# Reading a minibinder's interface with HypA, mutation by mutation

The most distinctive residue at this site is a histidine directly after the target's N-terminal methionine, at the edge of a largely helical surface. The target is the hydrogenase maturation factor HypA from Chitinophaga, and the design is an 81-residue minibinder.

Target sequence: MHELSIVMGIIDVVTEYAKGAPVKEVTLDIGCLTTIEMFAFDMAWKQAIKGTLLEKATLDINRIAGSAVCLECGNEFAITEVYDACTGCGSHLIHIAKGKELKVRSLIIF

Starting binder: NKFGENNIEYLKEVMQRMRAWMKKKGIDPKGPPSEEEAKEMVKELLEITGDKDITLVILFELLPYYSKELKERFRKIVEEQ

Structure prediction before any mutation:
């Protein structure tokens, strides 16, 4: 996972939405099942925003816990790994409902 | 005001320099570096950047994929400098 590259892509998106205005706040949804290392993400963000419209923005990150639905038995259960088995029947045939998000939820300009 | 310009261009320049340096040193970018190679990478990047945080940001981007273990190893080596 290339956290700096992800950060640069987010900055591009936010910059387009801001239309040249300085940004006050960015809120991101980042799923816990992504391979993003949050330590590395935060470090990359702090460096990459320098000299941009986001330089003074606060960053709020919503960590979204993993959840799945078993396709064999219908059980809904929490997961921490994409390869976790159903807690009800042991099947690996699951649909991941939450935990893979990577998106800008909102931004606020000054 | 860093250079009066955005920092992303600086980070890209440092990454390009490090990739060229790794090629000259014979460090394979497709596999995990040895302990000795990791220490050499940290030393060279610190010489270029003068900043531990920038060094870690670049280290985590240089290879196609890093394990959590390898990122933690780099963090420890940088802290020891």
């Amino acid at each position: 996972m290339h956290e700096l590259s992800i950060v640069m892509g987010i900055i591009d998106v936010v910059t387009e939405y801001a239309k040249g205005a300085p940004v006050k706040e960015v809120t991101l949804d980042i799923g816990c099942l992504t391979t993003i290392e949050m330590f590395a993400f935060d470090m990359a963000w702090k460096q990459a925003i320098k000299g941009t419209l986001l330089e003074k923005a606060t960053l709020d990150i919503n960590r979204i816990a993993g959840s799945a639905v078993c396709l064999e038995c219908g059980n809904e259960f929490a997961i921490t790994e994409v390869y976790d088995a159903c807690t009800g029947c042991g099947s690996h045939l699951i649909h991941i409902a939450k935990g893979k998000e990577l998106k800008v939820r909102s931004l606020i300009i000054f | 005001n860093k250079f009066g310009e955005n920092n992303i261009e600086y980070l890209k320049e440092v990454m390009q320099r490090m990739r060229a340096w790794m090629k000259k040193k014979g460090i394979d970018p497709k596999g995990p570096p040895s302990e000795e190679e990791a220490k050499e990478m940290v030393k060279e990047l610190l010489e270029i950047t003068g900043d531990k945080d920038i060094t870690l940001v670049i280290l985590f981007e240089l290879l196609p994929y890093y394990s959590k273990e390898l990122k933690e190893r780099f963090r420890k080596i940088v802290e020891e400098q």

However believable they look, all structures and binding effects here are computed, not measured. Mutations are always in the binder, and each candidate is compared with the parent, meaning the best design so far.

## 1. K2R, N7F and K12Y

When K2R, N7F and K12Y are introduced into the starting binder, predicted binding declines. In helix 1, binder Asn7 hydrogen-bonds to the backbones of target Gln47 and Lys50, and binder Lys12 lies against target Met8. Binder Lys2, in a loop, has no lasting contact. The candidate cannot be placed reliably. Losing the Asn7 amide is a plausible cause, but the mutations are not separated. The parent stays.

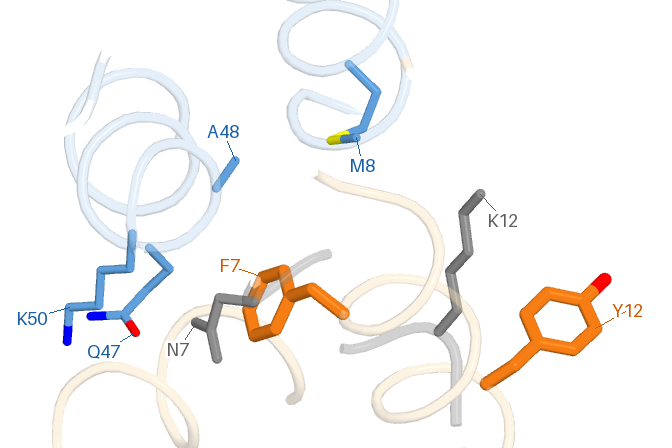
N7F and K12Y near target Met8, Gln47, Ala48 and Lys50, with old side chains gray, new ones orange and target residues blue. Here and below, any dashes link polar atoms that lie close in one sampled model; only those that persist from model to model count as bonds in the text.

## 2. L63Y

As far as binding the target goes, L63Y is predicted to be beneficial. The backbone of binder Leu63, in a loop, hydrogen-bonds to target His2, whereas Tyr63 makes no persistent contact, so the benefit seems indirect. Binder Leu11 gains packing against target Met8 and Ala48, and binder Glu61 gains a hydrogen bond to the backbone of target Glu3, though binder Lys71 loses its salt bridge to that residue. This candidate becomes the parent.

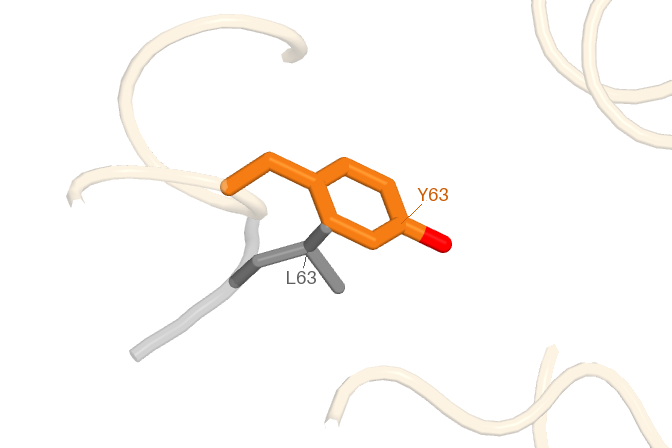
L63Y, with no target residue near enough to be drawn.

## 3. E5Y and I58W

With E5Y and I58W, the binder is expected to bind much less avidly. Binder Glu5, in a loop, only grazes target Gly51, and binder Ile58, in helix 3, only grazes target Leu4. No dependable model of the complex emerges. A bulky indole might crowd helix 3 off the target, although E5Y could contribute. Neither is kept.

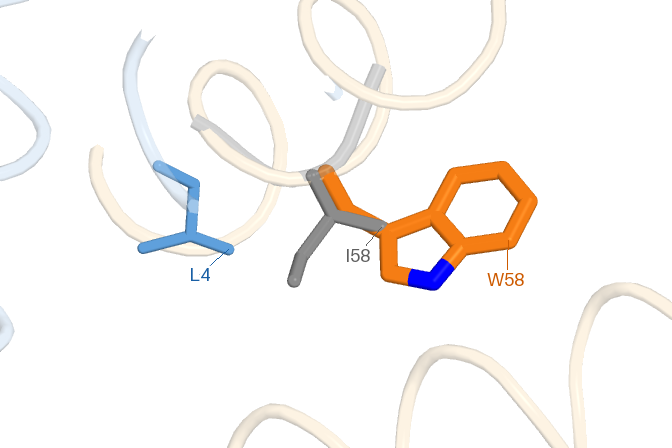
I58W beside target Leu4.

## 4. N7K and M15H

When N7K and M15H go into the parent, computed binding falls sharply. Binder Asn7 hydrogen-bonds to target Gln47 and Lys50, while binder Met15, also in helix 1, has no stable contact in this parent. The new arrangement is uncertain, but lysine would bring positive charge toward target Lys50, and histidine makes a hydrophobic position more polar. Both are dropped.

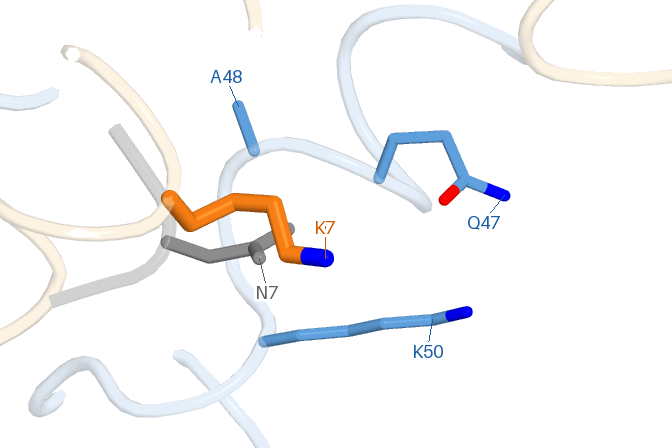
N7K with target Gln47, Ala48 and Lys50.

## 5. Y63V

For predicted binding, Y63V is detrimental. Binder Val63 recovers the backbone hydrogen bond to target His2 that tyrosine lacks. Binder Met15 again meets target Leu4, and binder Lys71 again pairs with target Glu3. However, binder Leu11 leaves target Leu4, and binder Pro64 loses its packing and backbone hydrogen bond with target Met1. The losses apparently outweigh the gains, and the parent keeps Tyr63.

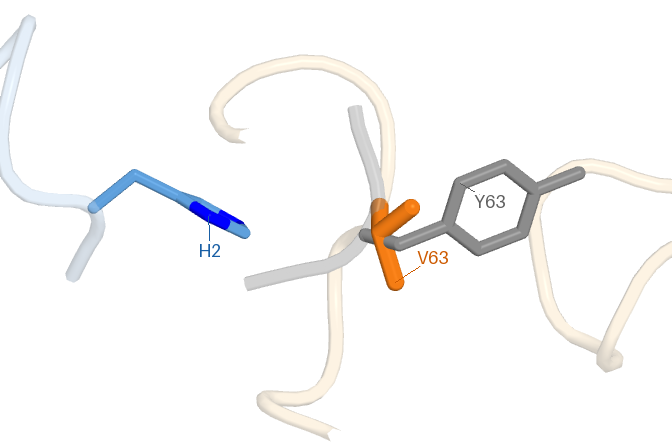
Y63V beside target His2.

## 6. D53E and K71Y

With D53E and K71Y, the binder is predicted to bind more avidly. In helix 3, binder Asp53 hardly reaches target Met43 and Gln47. Glutamate, a methylene longer, forms a salt bridge with target Lys46 and a hydrogen bond to Gln47.

In helix 4, binder Tyr71 keeps the lysine's contact with target Glu37 and adds target Phe39, a natural partner for an aromatic ring. Binder Tyr65 loses a hydrogen bond to target His2. Either mutation could account for the gain, and both are carried forward.

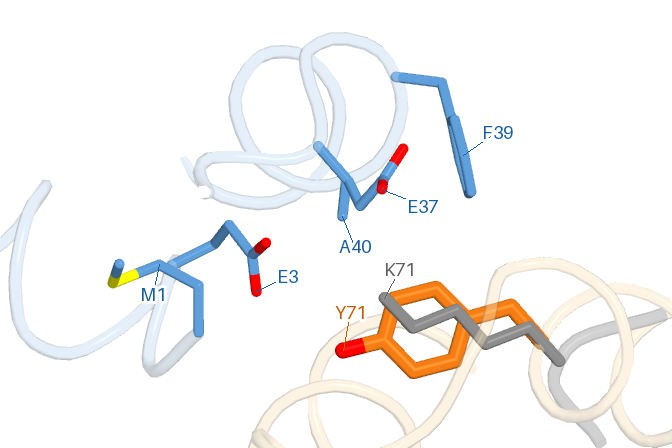
K71Y among target Met1, Glu3, Glu37, Phe39 and Ala40.

## 7. I54E

When I54E is introduced, modelled binding declines steeply. Binder Ile54, in helix 3, rests against target Gln47, and the glutamate variant finds no convincing placement. Glutamine has a polar tip, but its methylenes offer a nonpolar surface. Replacing the isoleucine with a charge probably costs both packing and hydration. Ile54 stays.

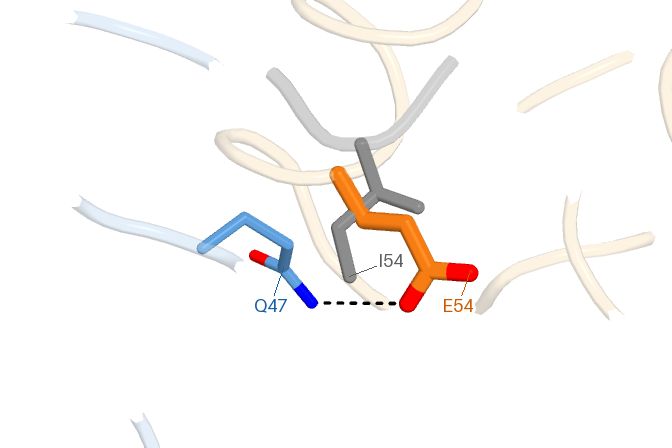
I54E beside target Gln47.

## 8. N6S, Y63V and Y65F

As far as predicted binding goes, the loop mutations N6S, Y63V and Y65F are beneficial together. Binder Ser6 brushes target Lys50, as asparagine does, and also Gly51. Binder Phe65, like the tyrosine it replaces, only skims target Met1. Binder Val63 makes a backbone hydrogen bond with target Met1, where Tyr63 has no regular partner.

Elsewhere, binder Tyr66 gains packing and a hydrogen bond with target Glu37, and binder Met15 settles against target Leu4. Binder Glu61 loses its hydrogen bond to target His2, and binder Pro64 stops packing against target Met1 and His2. Since Y63V alone is unfavorable in an earlier parent, either its effect depends on context or its companions compensate. All three pass into the new parent.

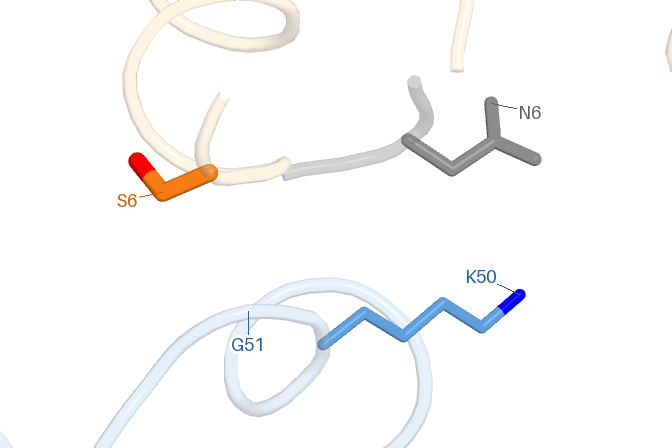
N6S near target Lys50 and Gly51, with the old binder laid onto the new pose.

## 9. N7K

With N7K alone, the binder is expected to bind less avidly. Binder Lys7 retains the packing and backbone hydrogen bond with target Lys50, but gives up the asparagine's hydrogen bonds to the backbone and side chain of target Gln47. It also sets a positive charge close to that of Lys50. Lost bonding and repulsion probably both matter, and Asn7 is retained.

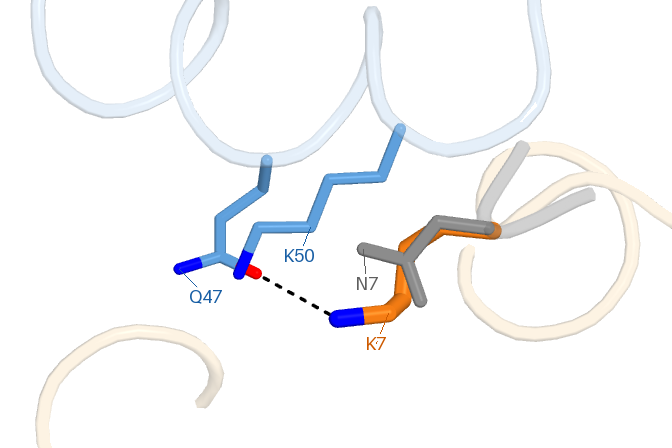
N7K with target Gln47 and Lys50.

## 10. I58L

When I58L enters the parent, predicted binding declines. Either isomer makes only glancing contact with target Leu4, so the local contacts do not explain the result. Farther away, binder Tyr66 loses its hydrogen bond to target Glu37, and binder Tyr71 loses its hydrogen bond to target Glu3 and its packing against Glu37. Different branching may shift how the binder sits. The parent is unchanged.

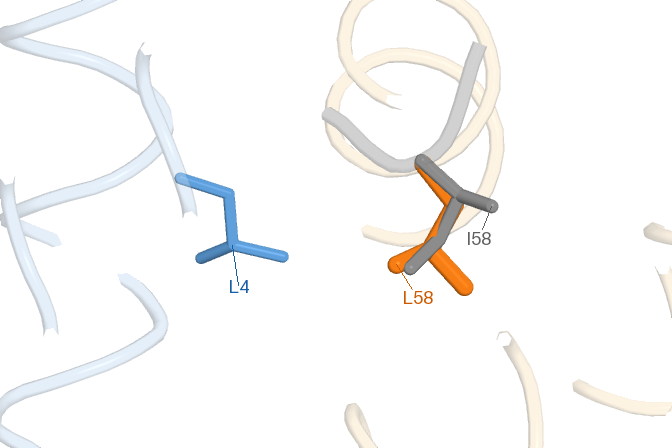
I58L beside target Leu4.

## 11. M15L, L56V and E61T

For computed binding, the combination of M15L, L56V and E61T is strongly detrimental. Binder Met15 contacts target Leu4, and binder Leu56, in helix 3, contacts target Met43. Binder Glu61, later in that helix, lies against target His2, Leu4 and Ser5, hydrogen-bonding to the Leu4 and Ser5 backbones and the Ser5 side chain.

A carboxylate suits the exposed amides at the start of a target helix, and threonine is uncharged and probably too short to substitute. That makes E61T a suspect, but there is no trustworthy model of this candidate and no mutation is isolated. None is kept.

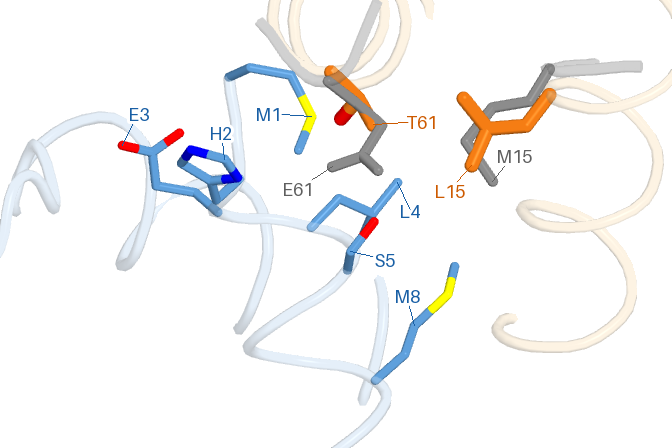
E61T and M15L with target Met1, His2, Glu3, Leu4, Ser5 and Met8.

## 12. E53K, F60L and R75K

With E53K, F60L and R75K, the binder is predicted to bind far less avidly. Binder Lys53 loses the glutamate's salt bridge to target Lys46 and its packing against Met43, and merely brushes Gln47. In helix 3, binder Leu60 still reaches target Ala40 but, unlike phenylalanine, misses Phe39. In helix 4, binder Lys75 loses the arginine's contact with that same ring.

Other contacts shift too, with binder Leu11 trading target Leu4 for Met8. Reversing the charge and uncovering target Phe39 are both likely costs. The parent stands.

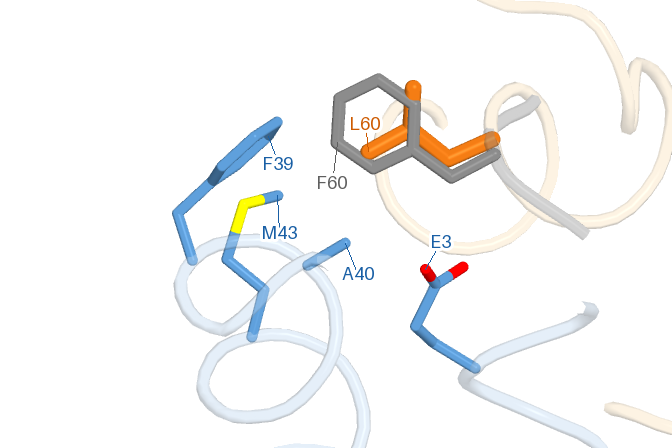
F60L among target Glu3, Phe39, Ala40 and Met43.

## 13. S6E, V57D and F65Y

When S6E, V57D and F65Y are introduced, modelled binding drops greatly. Binder Val57, in helix 3, nestles among target Leu4, Met43 and Ala44, while binder Ser6 and Phe65 only skim the rim of the site. The candidate has no well-defined bound position. Burying aspartate in a hydrophobic patch is the likeliest problem, though it is not tested alone. All three are discarded.

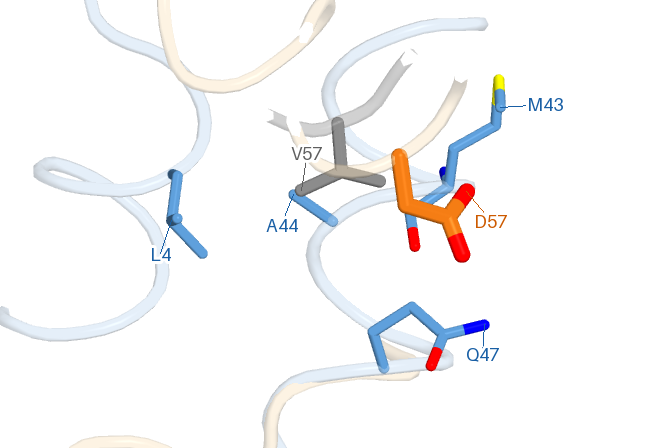
V57D near target Leu4, Met43, Ala44 and Gln47, with the variant laid onto the parent's pose.

## 14. L11E

As far as binding goes, L11E is predicted to be highly detrimental. Binder Leu11 reaches from helix 1 to target Leu4, Gln47 and Ala48. With glutamate there, the complex can no longer be modelled with confidence, presumably because this largely nonpolar spot offers a carboxylate little in return for the water it sheds. Leu11 stays.

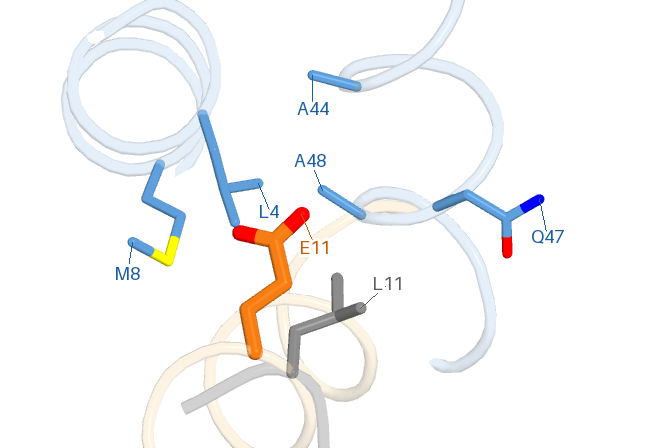
L11E near target Leu4, Met8, Ala44, Gln47 and Ala48, with the variant laid onto the parent's pose.

## 15. Y66L

With Y66L, the binder is expected to bind much less avidly. From its loop, binder Tyr66 lies against target Met1 and Glu37 and hydrogen-bonds to the latter. The leucine variant yields no reliable complex. It lacks both the flat ring and the hydroxyl, and either loss could be responsible. The parent keeps Tyr66.

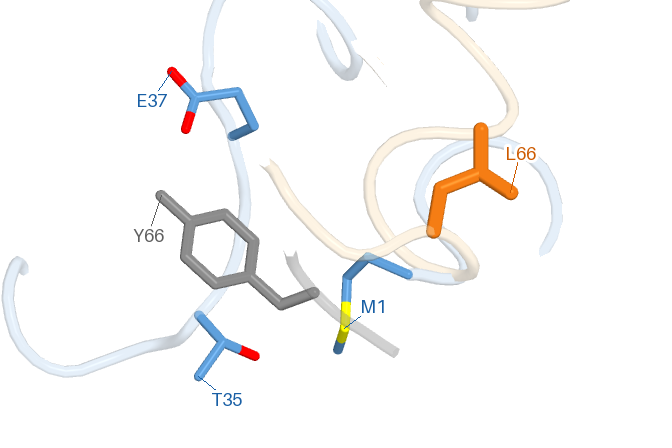
Y66L near target Met1, Thr35 and Glu37, with the variant laid onto the parent's pose.

## 16. S6M, V57A and Y71R

When S6M, V57A and Y71R go into the parent, predicted binding declines severely. Binder Tyr71 spreads across target Glu3, Glu37, Phe39 and Ala40 and hydrogen-bonds to Glu3. Arginine would complement the acids but may not reproduce the ring's fit. Alanine at binder position 57 would probably leave a gap against target Leu4, Met43 and Ala44, while binder Ser6 is peripheral. The candidate's placement is unresolved, and the effects cannot be separated. None is carried forward.

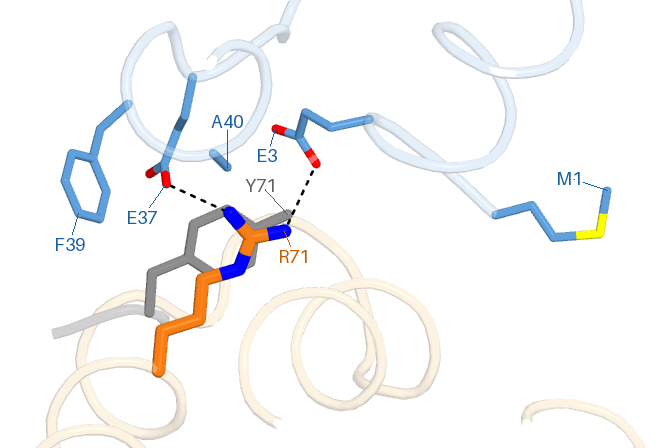
Y71R among target Met1, Glu3, Glu37, Phe39 and Ala40.

## The resulting design

The best design overall is candidate 8: NKFGESNIEYLKEVMQRMRAWMKKKGIDPKGPPSEEEAKEMVKELLEITGDKEITLVILFELVPFYSKELYERFRKIVEEQ

It differs from the start by N6S, D53E, L63V, Y65F and K71Y. Its predicted binding is far better, and its interface is modelled with confidence.

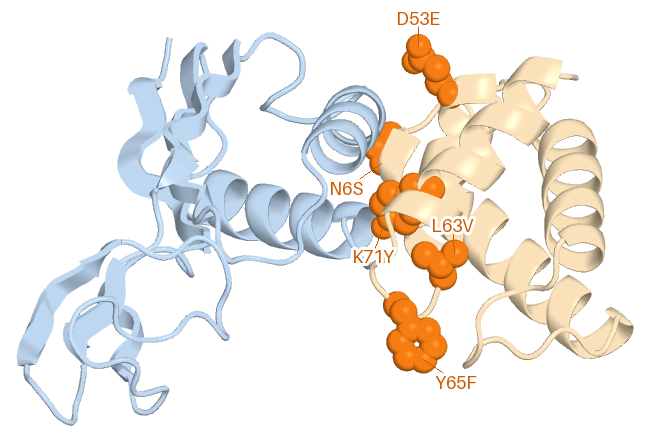
The whole final complex, with the target pale blue, the binder pale orange and side chains that differ from the start as orange spheres.

## What HypA wants from a binder

The predictions favor a hydrophobic center, with binder Leu11, Ile54 and Val57 covering the surface formed by target Leu4, Met43, Ala44, Gln47 and Ala48. Binder Ile8, Met15 and Leu56 extend that packing, and binder Phe60, Tyr71 and Arg75 gather around target Phe39.

At the edges, they favor polar groups with suitable reach: an amide at binder position 7 for target Gln47, glutamate at 53 for target Lys46, glutamate at 61 for the start of the target's first helix, and tyrosines at 66 and 71 for target Glu37 and Glu3. Single mutations support binder Asn7, Leu11, Ile54, Ile58 and Tyr66. The other preferences rest on contacts or grouped mutations.

The modelled results argue against putting acids in the hydrophobic center, facing target Lys46 or Lys50 with lysine, and replacing the aromatic rings that pack against the target. They also suggest caution at binder positions 58 and 63, where a side chain with little contact of its own can alter contacts across the interface.